# Designing a minibinder against a threonyl-tRNA synthetase editing domain

An exposed β-strand edge poses a double problem: a binder must replace the water around its backbone with well-aligned hydrogen bonds, while also accommodating the side chains on either face. On this target, a bacterial protein containing a threonyl-tRNA synthetase editing domain, those side chains mix aromatic rings with charges of both signs.

Target sequence: MYPLKLLTFLAERFFWEPFSQTLEDAIEMPAADGAEDAVVVFFQIEAKDQQEDVRPKVFKKTLKHIKWLANKKEFNNIVLHSFAHLGGENADSAFAEAFFLELKERLERTGYVVKHTPFGWFSSWELKVYGESLAKVWKDF

Starting binder, 64 residues: MRVFTARAEDFEEVLLEVLDGDSPFTLSVVEGEDYMYIRVQRPENLTLVFEIRDGEVVIEIESR

Predicted complex (target, then binder):
């Protein structure tokens, strides 16, 4: 049983449109947004990733993988997306959000432009992936 | 049109097999709380549609 499931794409484009909120206290619908020539990262952050001895290892491995792929392809855009349907049981939403925000901050310190799909909103997306061997990579950490 | 049903735990394996290879593809997704619709389109005019509901995966294959 693996603590994190991760599917990365080398995307020609990734576009999303929020359409329905999941949180009652959200006031304003986020705008549709997207990126081109981006590393797009689909995460399933699982309940067992919340353990104190697991989280730092998973975070470090995730960060290393994203940076390696982005540098190898010379992409500067990164999009983080929570994708809760890769099996297993999902982590608490607050934990998942904190994980994403920390990843965003650390990647931005390195010089990447980082976006994430909106928390608290269901969205529709379109993802166009380049045709090459590194354009989709699956990891179980 | 052909339709297959699988358990949700098998979805990851099926999806990775469908996405295998070096061809470009477009993934179109609508995601809800207990529901997900995925359309995978490749240049070969083959379209695969995945629908996940209540722990089951339904796979529809559309070709021209």
């Amino acid at each position: 049983m693996y603590p994190l499931k991760l599917l990365t794409f080398l995307a020609e484009r990734f576009f999303w449109e929020p359409f329905s909120q999941t949180l009652e206290d959200a006031i304003e619908m986020p705008a549709a947004d997207g990126a081109e020539d981006a590393v797009v990262v689909f995460f399933q952050i699982e309940a067992k990733d919340q353990q104190e001895d697991v989280r730092p290892k998973v975070f470090k491995k995730t960060l290393k993988h994203i940076k390696w792929l982005a540098n190898k392809k010379e992409f500067n855009n990164i999009v983080l997306h929570s994708f809760a349907h890769l099996g297993g049981e999902n982590a608490d939403s607050a934990f998942a959000e904190a994980f994403f925000l920390e990843l965003k901050e650390r990647l931005e310190r390195t010089g990447y432009v980082v976006k994430h799909t909106p928390f608290g909103w269901f969205s529709s997306w379109e993802l166009k992936v380049y045709g090459e061997s590194l354009a989709k990579v699956w990891k179980d950490f | 049109m052909r339709v297959f049903t699988a358990r949700a735990e098998d979805f990851e394996e099926v999806l990775l097999e469908v996405l295998d290879g070096d061809s470009p593809f477009t993934l179109s997704v609508v995601e809800g709380e207990d529901y997900m619709y995925i359309r995978v389109q490749r240049p070969e005019n083959l379209t695969l549609v995945f629908e996940i509901r209540d722990g089951e995966v339904v796979i529809e294959i559309e070709s021209r």

All structures here are computed, and each change in binding is a prediction model's judgment of the interface, not a measurement.

Binder strand 2 pairs with the target's edge, its F25, L27 and V29 making backbone hydrogen bonds to target V129, L127 and W125. Binder helix 1 lies against target K136 and W138. Each design builds on the running best, and its edits carry forward only if it takes that place. Edits always refer to binder residues.

## Helix 1 against target K136 and W138

Design 1 makes the helix edits L16Y and L19Q, and is expected to be a weaker binder than the start. The original L16 rests on target W138, while L19 lies against target K136 and hydrogen-bonds to it through the backbone. The variant cannot be placed reliably, so its contacts are unknown. Added bulk or polarity may disturb this packing, but the two edits cannot be separated.

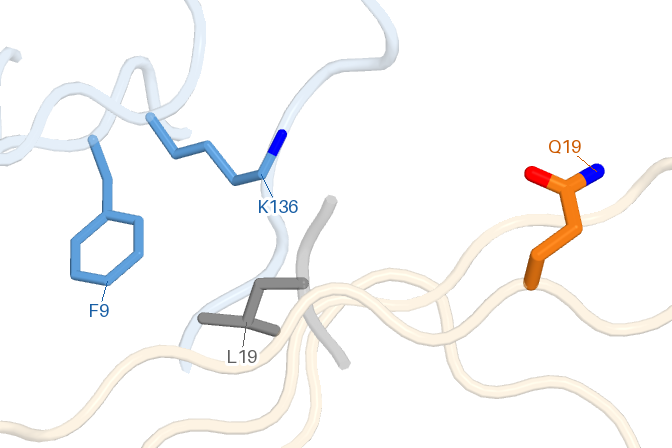
L19Q is overlaid on the earlier pose near target F9 and K136, with the old side chain gray, the new one orange and target residues blue. These views use one predicted model apiece and draw its polar contacts as dashes; some don't hold up in repeat predictions, and the text doesn't count them.

Design 2 carries E12V, also in the helix, and scores above the start, becoming the running best. The glutamate forms a salt bridge with target K5 and touches W138, but sits near the like charge of target D140. Valine keeps the W138 contact and adds target L86. Nonpolar packing and relief from repulsion appear to outweigh the lost salt bridge.

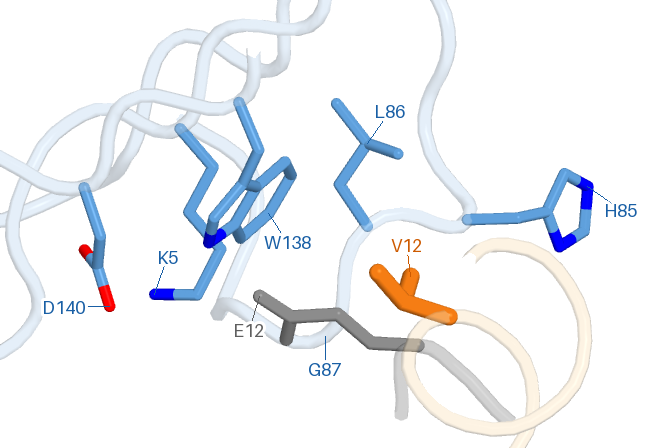
E12V is shown among target K5, L86, W138 and D140.

## Strand 2 along the target's edge

Design 3 combines V29A and G32K; predicted affinity is higher, and both edits are kept. Alanine retains valine's backbone pairing and packing with target W125. Where glycine only grazes target F122, lysine lies against target F19. Binder E31 also gains hydrogen bonds to target H81 and W125, and binder S28 meets target E126. The strand may be settling more snugly, through either edit or both.

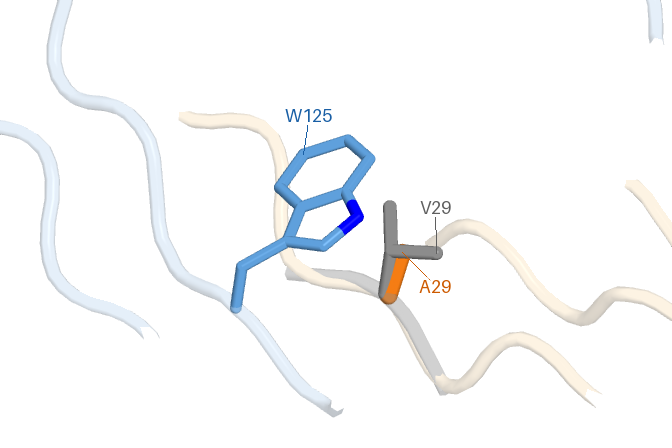
V29A is shown beside target W125.

Design 4, with L27M and S28R, is computed to be favorable and becomes the running best. Methionine keeps leucine's contacts with target F9 and W125 and its backbone bond to L127, though it no longer packs against L127 in this model. Arginine turns serine's simple contact with target E126 into a salt bridge, despite the nearby positive charge of target R13. That pairing is a plausible source of the gain, although this design does not isolate it.

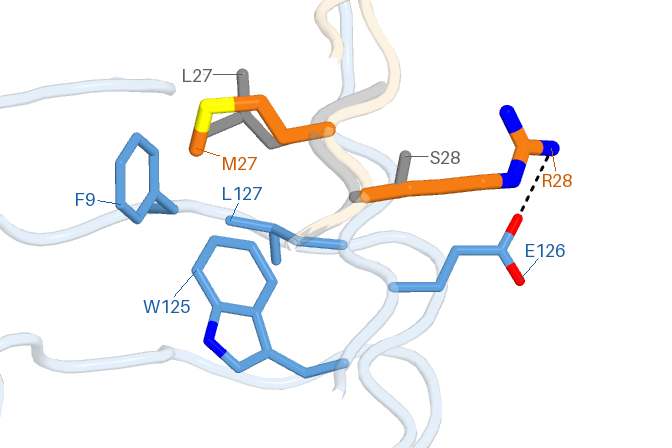
L27M and S28R are shown with target F9, W125, E126 and L127.

Design 5 introduces E31K and K32R and scores far below the running best. Binder E31 hydrogen-bonds to target H81 and W125, rests on F83 and pairs with the backbone of S123. Lysine trades all this for contact with target F122. Arginine at 32 scarcely reaches target F19, which binder V30 also loses. The charge reversal probably breaks a polar network that needs an acceptor, though the arginine may share the blame.

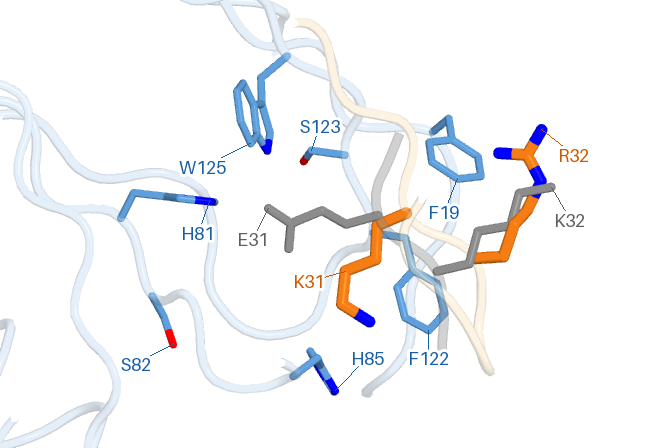
E31K and K32R appear with target F19, H81, F122, S123 and W125.

Design 6 makes the single edit V30I, and predicted affinity is essentially unchanged. Both side chains lie on target F19, so the extra carbon seems to add nothing useful. Valine stays.

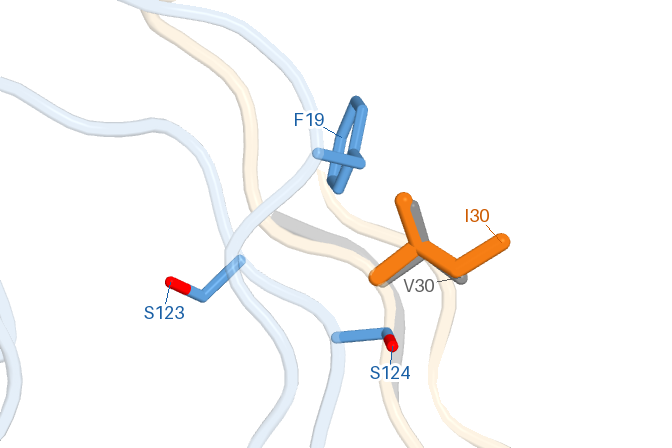
V30I is shown near target F19, S123 and S124.

## Around target F83, H85 and W125

Design 7 places A8E in the helix and scores level with the running best. Alanine has no steady target contact, whereas glutamate hydrogen-bonds to target H85. Meanwhile binder E31 gives up target H81 and F83 for new contacts with F122 and S123. Gains and losses may cancel, and the edit is dropped.

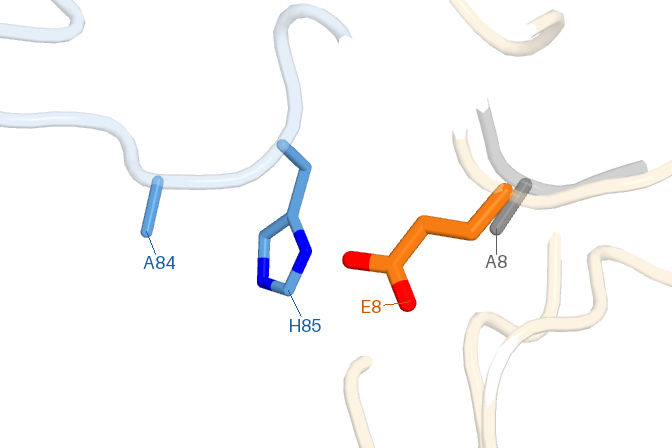
A8E is shown beside target A84 and H85.

Design 8 pairs F11P with M27Y and is expected to be a much weaker binder. In the running best, F11 meets target F83, and M27 fits against target F9 and W125. No dependable binding arrangement emerges for the variant. Proline could distort helix 1 while removing an aromatic contact, and tyrosine may be too bulky for position 27.

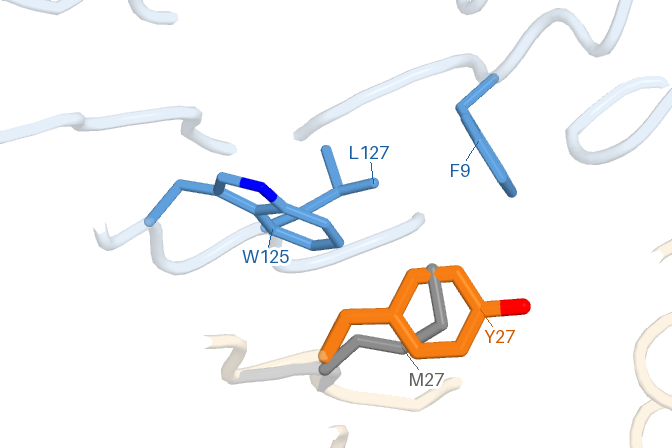
M27Y is shown with target F9, W125 and L127.

Design 9 brings together M1S, D20E and I38M, and its higher predicted affinity makes it the running best. Loop position 1 has no steady target contact before or after. E20, also in a loop, now brushes target K136, and position 38 in strand 3 shifts its faint contact from target F83 to W125. Binder I52 regains a contact with target H85 lost in design 4. These small changes do not clearly explain the gain.

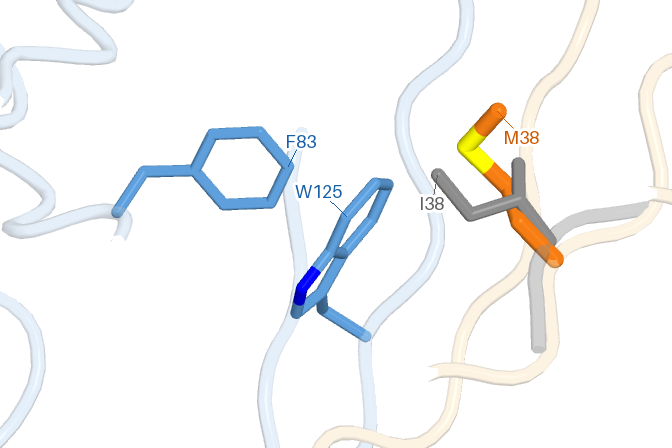
I38M is shown with target F83 and W125.

## The end of helix 1 and the neighboring sheet

Design 10, carrying L19S and I52E, is computed to be strongly unfavorable. Serine keeps leucine's backbone bond and contact with target K136, and glutamate in strand 4 adds a hydrogen bond to target H85. However, binder F11 loses H85, and binder D22 loses its backbone bond to target E132 and its contact with S133. Giving up nonpolar surface at these positions may cost more than new hydrogen bonds return.

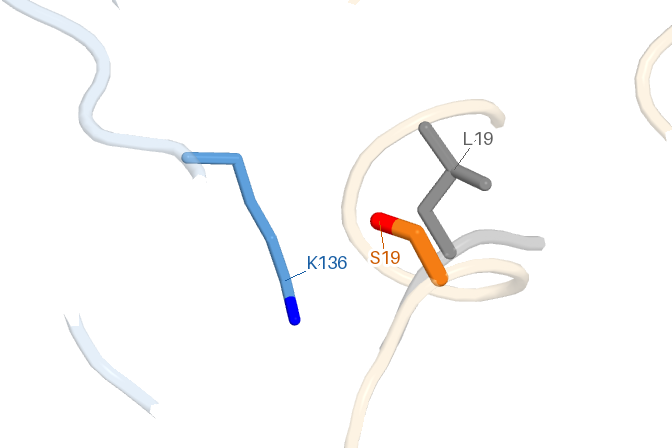
L19S is shown beside target K136.

Design 11 makes L19F and E31L, and predicted affinity is far lower. Its placement is too uncertain to give new contacts. Leucine at 31 cannot reproduce glutamate's side-chain hydrogen bonds to target H81 and W125, and a ring at binder position 19 may fit poorly beside target K136. Either could account for the loss.

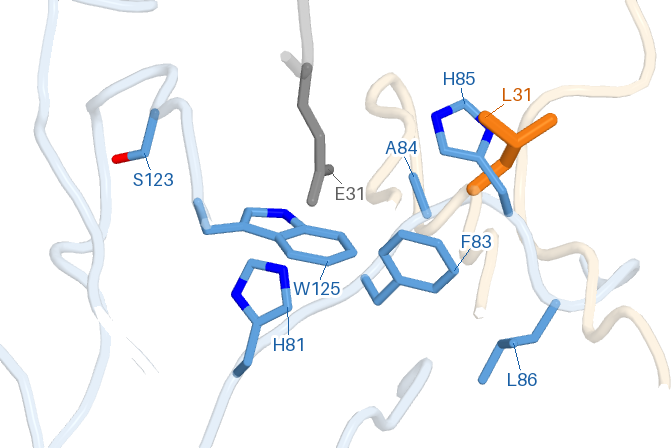
E31L is overlaid on the earlier pose among target H81, F83, H85, S123 and W125.

Design 12 combines E13D, L19I and S23H and scores about the same as the running best, which stands. Helix position 13 stays clear of the target, and loop position 23 still only skims target Y130 and G131. Isoleucine preserves leucine's contacts with target K136, suggesting that a similar aliphatic side chain suffices. Binder D22 again loses its bond to target E132, so that loss alone is unlikely to explain design 10.

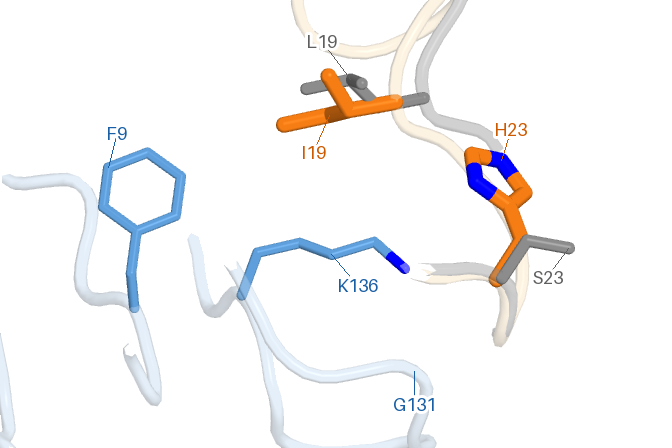
L19I and S23H appear with target F9, G131 and K136.

## Side chains across the sheet and helix

Design 13 groups S23H, V30I and I52V, and is computed to be neutral. Positions 23 and 30 keep their earlier contacts, while the shorter valine at 52 nearly loses touch with target H85. Close packing there seems dispensable, and none of the edits is kept.

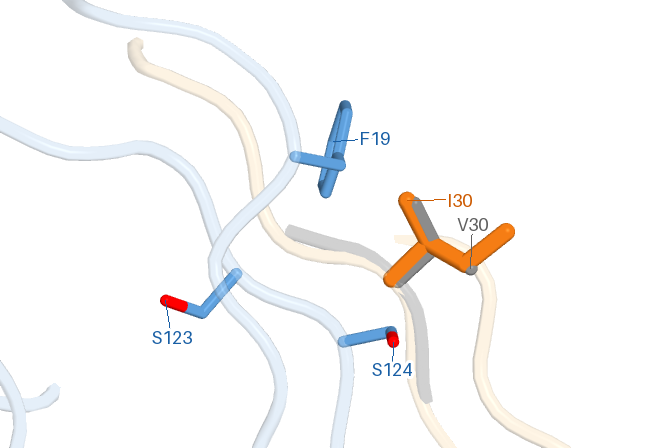
V30I is drawn with target F19, S123 and S124.

Design 14, with E9M and M27L, leaves predicted affinity about where it is. Helix position 9 only grazes target G87 with either residue. Leucine at 27 matches the running best's methionine, which by now touches target F9, W125 and L127. Methionine stays, but their apparent equivalence supports S28R as the useful edit in design 4.

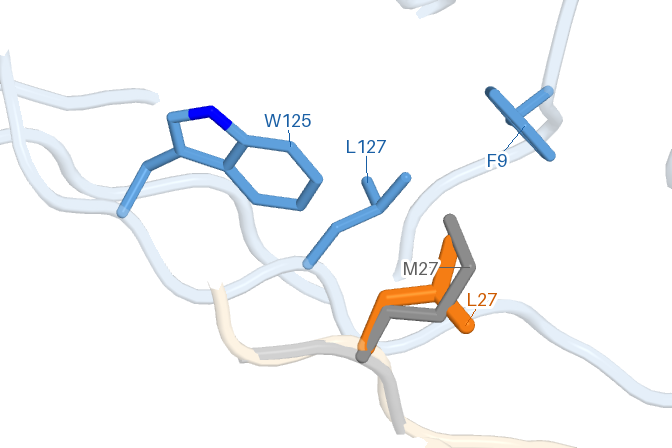
M27L is shown against target F9, W125 and L127.

Design 15 introduces F11W and E33D and scores below the running best. Tryptophan keeps phenylalanine's contacts with target F83 and H85, reaches L86 and hydrogen-bonds to the H85 backbone. Loop position 33 stays on target F122. Binder V12 loses target L86, however, and binder T26 shifts from target E126 to K128. The larger ring may displace useful packing, though an effect of the shorter aspartate cannot be excluded.

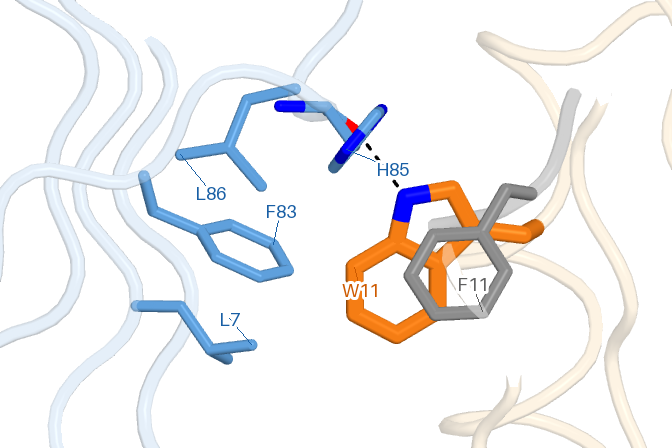
F11W is shown among target L7, F83, H85 and L86.

Design 16 carries V49T, I52V and E62R, and is expected to bind about as well as the running best, which it does not replace. Positions 49 and 62, in strands 4 and 5, make no lasting target contact in either form. Valine at 52 again draws back from target H85 without evident cost.

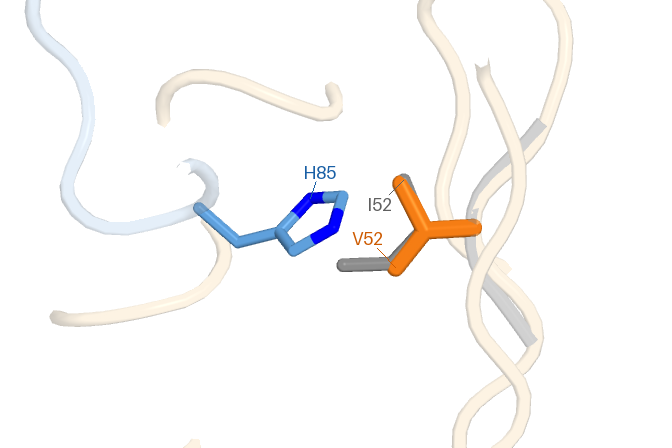
I52V is shown beside target H85.

## The whole interface

The overall best is design 9, which carries M1S, E12V, D20E, L27M, S28R, V29A, G32K and I38M. Its predicted affinity is far higher than that of the start, and its interface is modelled with confidence.

Final sequence: SRVFTARAEDFVEVLLEVLEGDSPFTMRAVEKEDYMYMRVQRPENLTLVFEIRDGEVVIEIESR

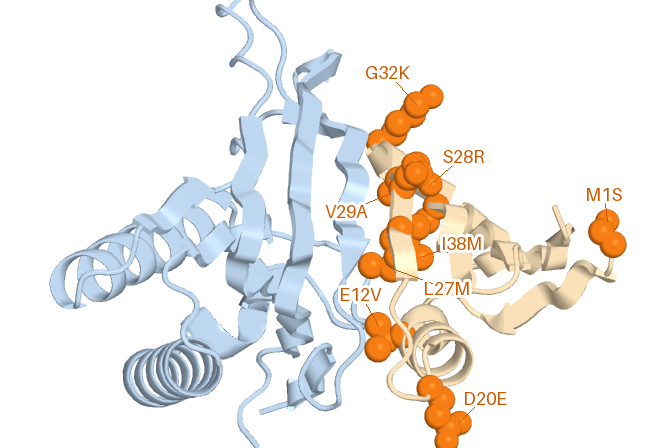
The final complex shows the target in pale blue and the binder in pale orange, with side chains that differ from the start as orange spheres.

The predictions favor a binder strand whose positions 25, 27, 29 and 31 pair with the backbone of target V129, L127, W125 and S123. Along that strand they favor methionine or leucine at 27, arginine at 28 facing target E126, and glutamate at 31 to hydrogen-bond with target H81 and W125. Alanine at 29 and lysine at 32 are favored as a pair, and valine or isoleucine at 30 covers target F19.

On the helix, the preferred face is nonpolar: phenylalanine at 11 against target F83 and H85, valine at 12 against L86 and W138, leucine at 16 against W138, and leucine or isoleucine at 19 against K136. Isoleucine or valine suits position 52, near target H85.

The predictions argue against glutamate at 12. Less certainly, because the edits come in pairs, they disfavor lysine or leucine at 31, polar or aromatic residues at 19, tyrosine at 16 or 27, proline or tryptophan at 11, and glutamate at 52. An added hydrogen bond brings no predicted benefit in the designs where existing packing is lost alongside it.